The target is arsenate reductase from Bacillaceae.

Target sequence: MKSDVQIFYVKNTPQVRKVREYFAKNGVRYSEKCLEREALTYEQLIEILQNSFRGVEEILSGRSAKVKKLIKEGIFIERLSIKQLHWLIQRHPDLLVNLIIVGRGRTLIGYQEEEMAGFLPREQKRQIFLESLKRAKILEADKQIV

Starting binder sequence: QTIYDILEEAANEDPIDPEAVYQAASRWLRDNRDKLSPAATRQAKRQIRLFFIILVPPSQTPAGVYDDFADDDDQ

Modelled complex:
């Protein structure tokens, strides 16, 4: 069954549950993959990176011990080719941030409520943004600014 | 013209021109800097960020968006 969005996670944390709830509430078709059980494919890694703002830097965990160990062994993860990075991630999925959401031309790291709307169909995105804008305009009027 | 008017007009365009929006928002903040309270500035910057986050793919988002419109009191 074809899905619009893919969820990749290492551990099934509360943030992952929040993403599922958000997509279910908004009728988004999604698939999920637990990276400890099923390896990220090369094509999936490419899609994640192509649609991320910061690329490799953004998807690597800030967990210093494991990253530091690899650096000590002469492996600078951000300098690896995409093929080499894929090989490494297959062996060590815990090098990745815990939750990556991909679809509709976007990659989002972790559950960020305001950013989740980016995965919705265009007209829903527009309406959610316009509602946010309307609320902000009302709040500014109440505070008598500009 | 308020920033909210600028963003509303841009949100209804098809296709959206992200560079044009970035330049217009940057100019608006610069031109209105002395008229805005810190709270109003934070709110304007937040709405500008949300425009790009929600409506513009990262590949089309101008490089300066996250730096130029960051909340100084990112509390």
């Amino acid at each position: 069954m074809k899905s619009d969005v893919q969820i990749f996670y290492v551990k099934n944390t509360p943030q992952v549950r929040k993403v599922r709830e958000y997509f279910a509430k908004n009728g988004v078709r999604y698939s999920e993959k637990c990276l400890e059980r099923e390896a990220l494919t090369y094509e999936q890694l490419i899609e994640i990176l192509q649609n991320s703002f910061r690329g490799v830097e953004e998807i690597l965990s800030g967990r210093s011990a494991k990253v530091k160990k690899l650096i000590k062994e002469g492996i600078f993860i951000e300098r690896l080719s995409i093929k080499q990075l894929h090989w490494l991630i297959q062996r060590h999925p815990d090098l990745l941030v815990n939750l990556i959401i991909v679809g509709r031309g976007r990659t989002l790291i972790g559950y960020q409520e305001e950013e989740m709307a980016g995965f919705l169909p265009r007209e829903q995105k527009r309406q959610i943004f316009l509602e946010s804008l309307k609320r902000a305009k009302i709040l500014e009027a109440d505070k008598q600014i500009v | 013209q308020t920033i909210y008017d600028i963003l509303e007009e841009a949100a209804n365009e098809d296709p959206i021109d992200p560079e044009a929006v970035y330049q217009a928002a940057s100019r608006w903040l610069r031109d209105n800097r002395d008229k805005l309270s810190p709270a109003a500035t934070r709110q304007a910057k937040r709405q500008i960020r949300l425009f790009f986050i929600i409506l513009v793919p990262p590949s089309q988002t101008p490089a300066g968006v996250y730096d130029d419109f960051a909340d100084d009191d990112d509390q």

Every structure and every change in binding described here is computed, not measured.

If you make Y4S in the starting binder, our first reference, predicted binding stays about the same. Y4, in the first helix, lies against target residues L133, A136, K137 and E140. Serine reaches only L133 and K137, while binder E8 gains a salt bridge to K137. Either the ring adds little or the new charge pair compensates. The reference is unchanged.

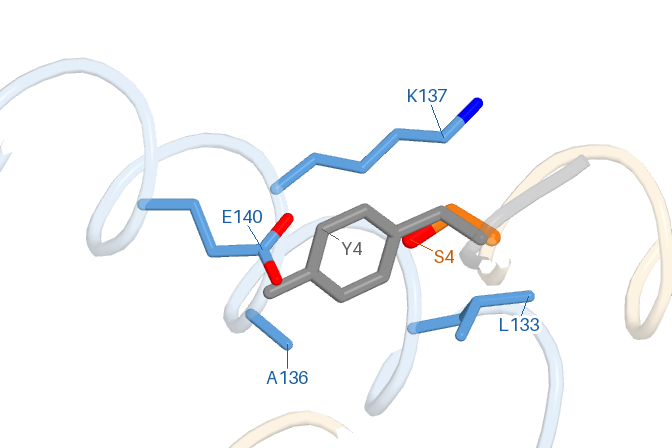
Y4S beside target L133, A136, K137 and E140, with the old side chain in gray, the new one in orange and target residues in blue. Dashes in these pictures mark polar contacts in a single prediction; some don't hold up in repeat predictions, and the text doesn't count them.

The K35W/Q47F mutant is predicted to engage the target about as strongly as the reference does. Position 35, in the second helix, makes no lasting contact with either side chain. In the third helix, phenylalanine gives up the hydrogen bond from Q47 to target S132 but packs against S132, L133 and A136. That bond appears dispensable, and neither substitution is kept.

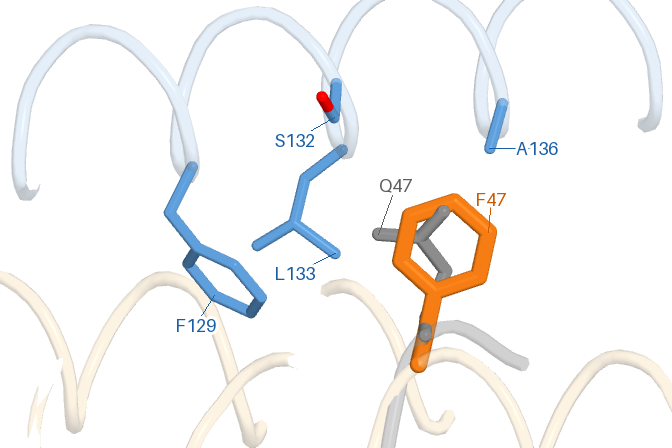
Q47F with target F129, S132, L133 and A136.

Under A11F, modelled affinity moves downward. A11, in the first helix, touches target F129 and forms a backbone hydrogen bond to R126. Phenylalanine retains both and adds packing on R126 and L130, but its neighbors pay: binder L7 loses F129, E8 shifts off L130, and D14 loses its salt bridge to target R122. The ring is probably too bulky to fit without disturbing the helix's position, so alanine stays.

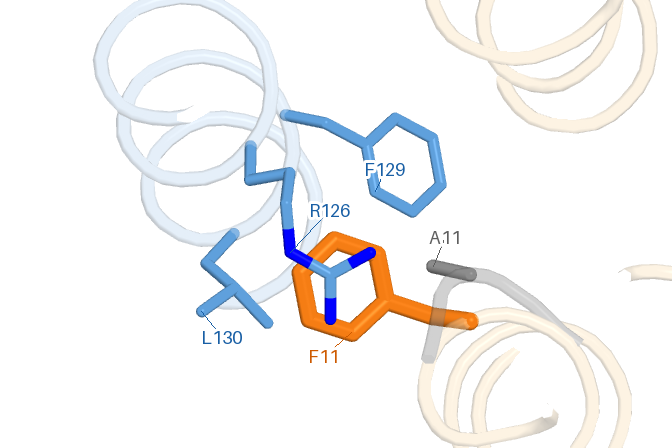
A11F with target R126, F129 and L130.

Against the reference, Q47R is predicted to make a better binder. Arginine preserves glutamine's hydrogen bond to target S132 and its packing on L133 and A136, and adds a salt bridge to E114. Nearby, binder L50 trades target F129 for E115. Arginine's long stem can lie on a nonpolar surface while its charged tip reaches an acid, which may explain why it succeeds where phenylalanine brought no gain. This mutant becomes the reference.

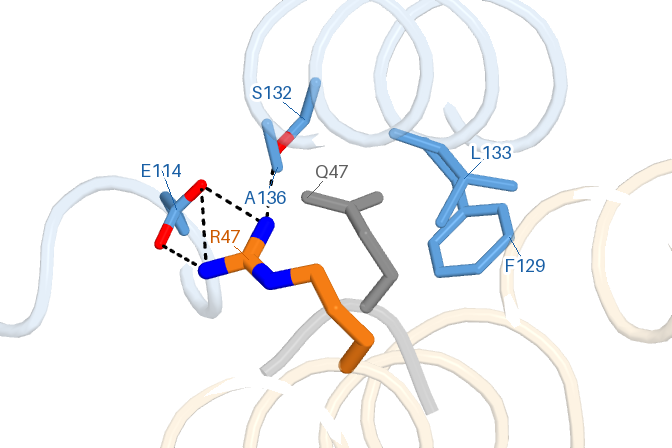
Q47R with target E114, F129, S132, L133 and A136.

For the L50N mutant, predicted affinity falls. L50, in the third helix, rests against target E114 and E115, whereas asparagine only grazes E114 and F129. Binder L55 and P58 also lose contacts, with target R126 and G105 respectively. Even glutamates offer methylene groups to pack against, and a smaller, polar amide probably covers them poorly. Leucine is retained.

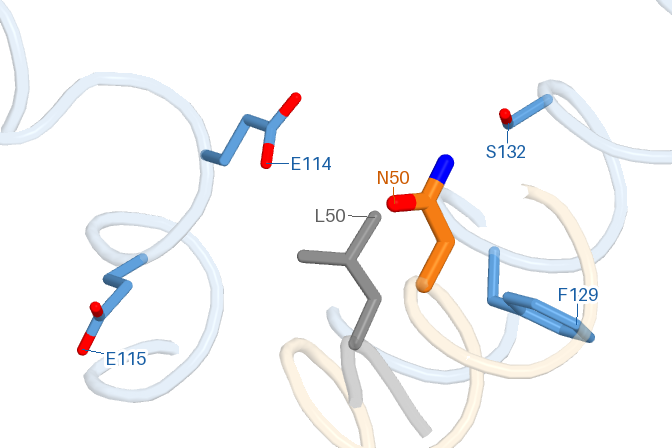
L50N with target E114, E115, F129 and S132.

If you make L55K, predicted binding drops sharply, and the binder can no longer be placed on the target with confidence. L55, at the end of the third helix, packs against target K125, R126 and F129. There are no reliable new contacts to inspect, but a likely cause is that lysine replaces nonpolar packing with a positive charge beside two others. The substitution is discarded.

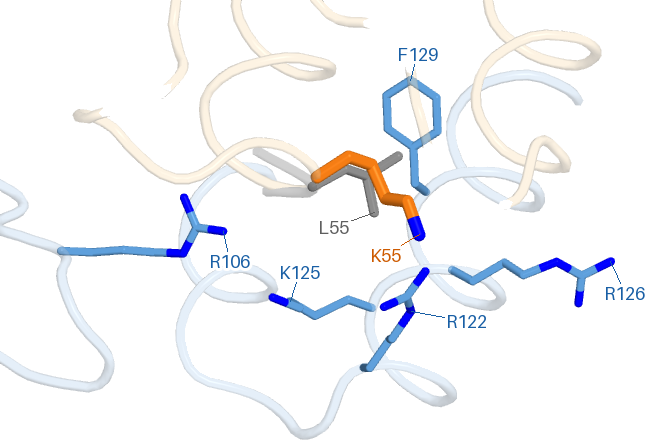
L55K with target R106, R122, K125, R126 and F129.

The Y4V/R47Q mutant is expected to bind less strongly than the reference. Valine, like serine before it, touches only target L133 and K137. Restoring glutamine removes the salt bridge to target E114 and undoes the neighboring contact changes that came with arginine. The earlier single mutants point to position 47 as the likelier cause, although valine is not tested alone. Y4 and R47 remain.

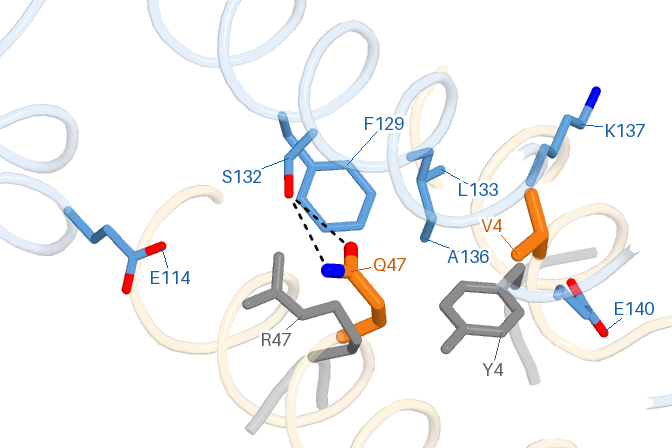
Y4V/R47Q with target E114, F129, S132, L133, A136, K137 and E140.

Under Q43N/Y66M, computed affinity moves upward by a large margin. In the third helix, Q43 only brushes target A136 and E140, while the shorter asparagine settles against E140. In the fourth helix, methionine takes over tyrosine's packing on target F53. Binder R47 exchanges its hydrogen bond to S132 for a second salt bridge, to E140, and binder P58 leaves target G105 for N51 and F53. The fit may improve in both regions, but the credit cannot be divided between the substitutions. Both enter the new reference.

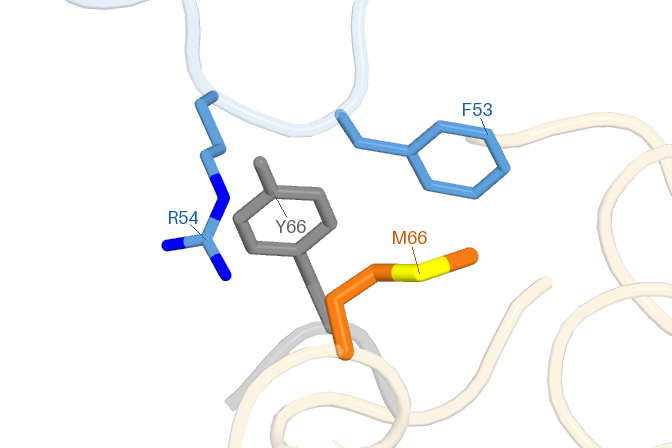
Y66M with target F53 and R54.

Relative to this reference, P15A is predicted to leave binding essentially unchanged. Neither proline nor alanine at this position, in the loop after the first helix, holds a contact with the target. Binder D14 loses its salt bridge to target R122, Y4 and N43 lose contacts with E140, and R47 regains S132. These exposed interactions seem able to shift at little net cost. Proline stays.

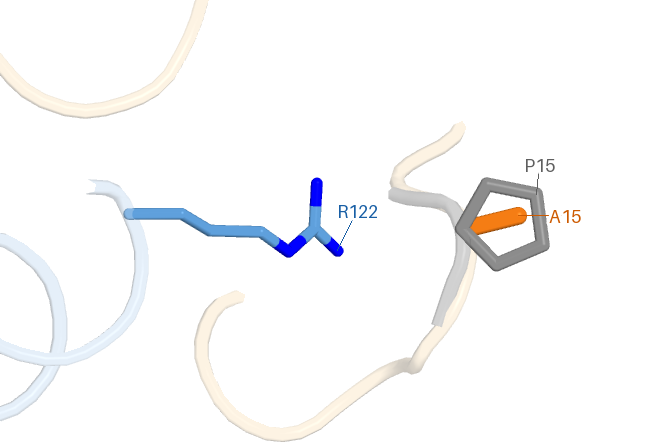
P15A with target R122.

For the E8D/E13P mutant, modelled affinity stays level. Aspartate at position 8 packs on target L130 as glutamate does. In the following loop, E13 scarcely reaches target R122, whereas with proline the backbone accepts a hydrogen bond from it. Binder I54 gains a backbone hydrogen bond to target K125, and A11 loses F129. The exchanges appear to balance, and the pair is set aside.

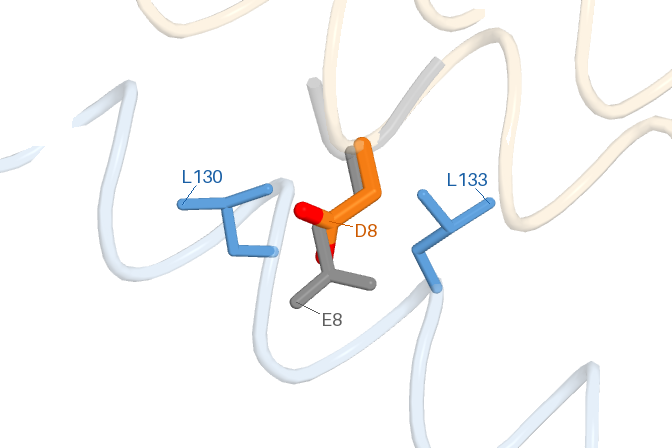
E8D with target L130 and L133.

If you make E8D alone, predicted binding again stays put. The contact with target L130 persists and nothing else changes, so either acid seems to serve in this part of the first helix. It also suggests that E13P had little effect of its own. The reference keeps E8.

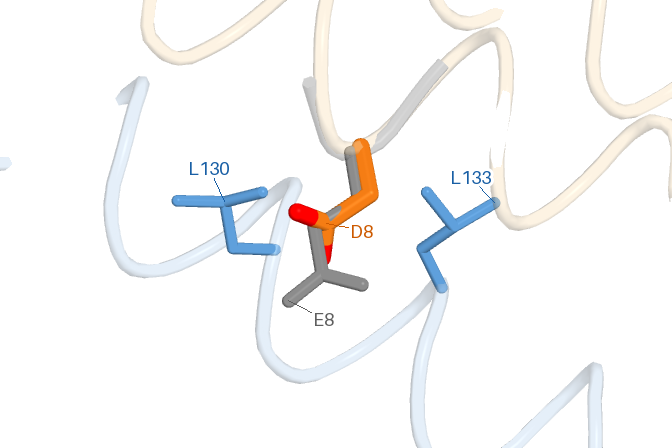
E8D on its own, with target L130 and L133.

The A11V/P15R mutant is predicted to engage the target about as well as the reference. Valine keeps alanine's current contacts with target F129 and L130 and adds packing and a backbone hydrogen bond with R126. R15 finds no steady partner. Binder D14 swaps its salt bridge to target R122 for a backbone hydrogen bond, and Y4 slips off L133. Position 11 thus seems to have room for a modest branch, though not for the ring tried earlier. Neither substitution is adopted.

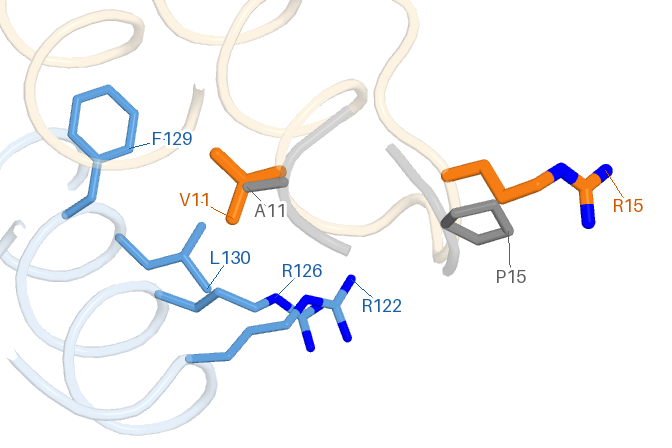
A11V/P15R with target R122, R126, F129 and L130.

Under D5W, computed affinity hardly moves. D5, in the first helix, forms a salt bridge with target K137, and tryptophan abandons it without finding another stable contact. A charge pair surrounded by water often contributes little, because each partner is well solvated alone, and that may be the case here. D5 remains.

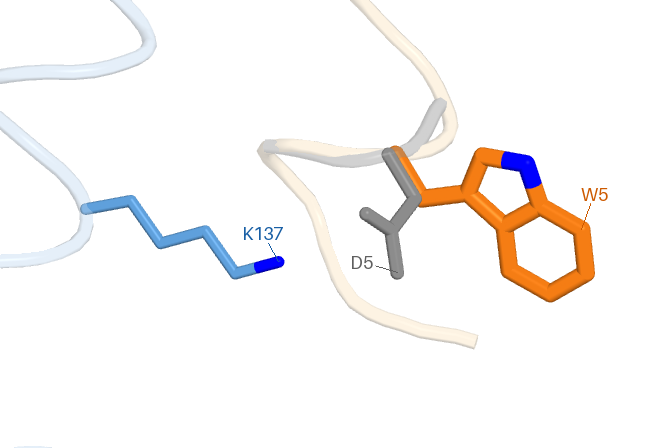
D5W with target K137.

Against the reference, P58A is predicted to yield a stronger binder. P58, in the loop after the third helix, packs on target N51, F53 and R106. Alanine keeps the first two and forms a backbone-to-backbone hydrogen bond with target G105. Unlike proline, it has an amide hydrogen to donate and leaves the backbone freer, which plausibly lets the loop seat more closely. Binder I53 and I54 gain packing on target L108 and G118, and the backbone of binder K35 bonds to that of target V146. This mutant becomes the reference.

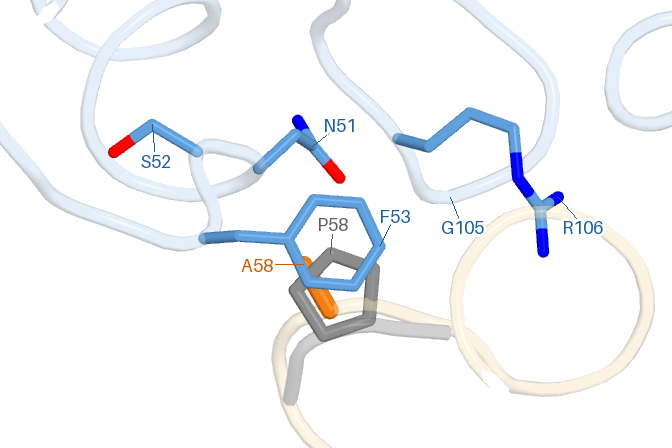
P58A with target N51, S52, F53, G105 and R106.

For the D5E/K35R mutant, predicted affinity stays about level. Glutamate preserves the salt bridge to target K137. At position 35, the backbone bond to target V146 disappears, leaving arginine in only glancing contact with I145. That bond to the end of the target chain therefore seems to matter little, and neither substitution is carried forward.

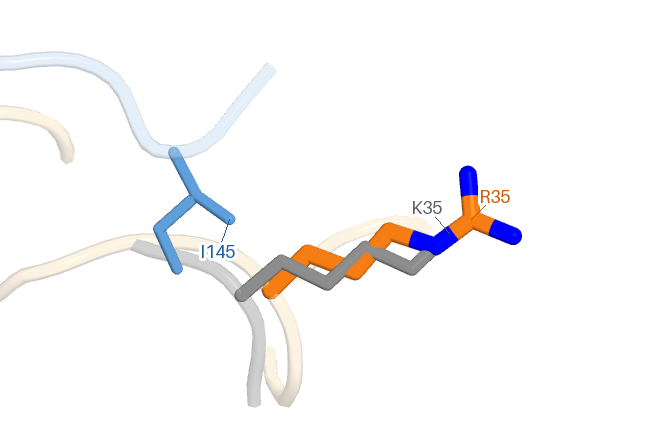
K35R with target I145.

If you make I53W/M66Q, predicted binding goes down. Binder I53, in the third helix, packs on target F53, L108 and E115. Tryptophan loses F53 but reaches R106 and F119 and donates a hydrogen bond to the backbone of E115. Glutamine at position 66 keeps target F53 but loses methionine's contact with target R54. Binder R46 gains a salt bridge to E115, while V56 loses its backbone hydrogen bond to target R106 and I54 loses G118. Crowding by the indole or poorer packing by the polar glutamine could be responsible, and this mutant cannot distinguish them. Both substitutions are dropped.

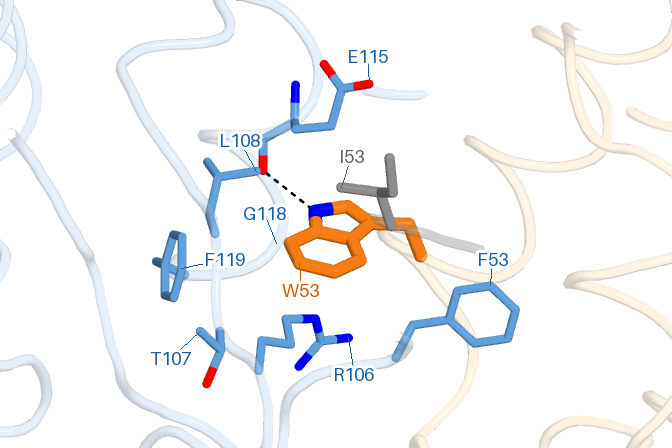
I53W with target F53, R106, T107, L108, E115, G118 and F119.

The best design carries Q43N, Q47R, P58A and Y66M. It is predicted to bind far better than the starting binder, and its interface is modelled with confidence.

Final binder sequence: QTIYDILEEAANEDPIDPEAVYQAASRWLRDNRDKLSPAATRNAKRRIRLFFIILVPASQTPAGVMDDFADDDDQ

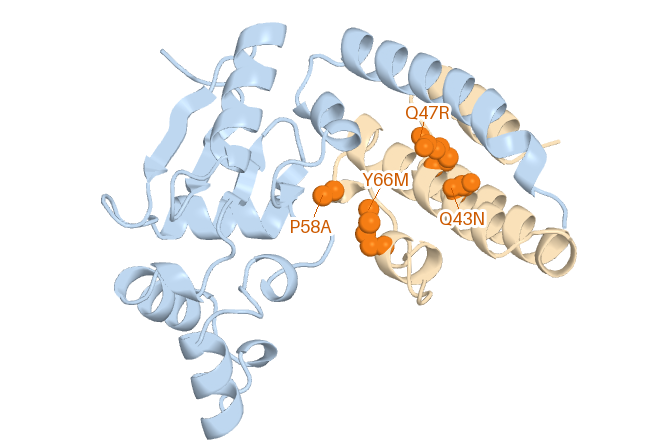
The final complex, with the target in pale blue, the binder in pale orange and side chains that differ from the start as orange spheres.

The predictions favor a binder whose third helix lays nonpolar side chains along the target: L50 against E114 and E115, and L55 against K125, R126 and F129. Binder L7, F51 and I54 also cover target F129, although they were never varied. Position 47 does best with arginine, which reaches target E114 and E140. Alanine is preferred to proline at 58, where the backbone can pair with target G105. N43, beside target E140, and M66, on target F53, are favored as a pair.

The predictions disfavor a positive charge at binder position 55, a small polar residue at 50, an aromatic ring at 11, and tryptophan at 53 combined with glutamine at 66. Positions 4, 5, 8, 13, 15 and 35 tolerate change in at least some mutants but offer no predicted gain. Extra contacts alone are a poor guide: this target appears to want close nonpolar packing and a well-placed arginine, without bulk that displaces neighboring residues.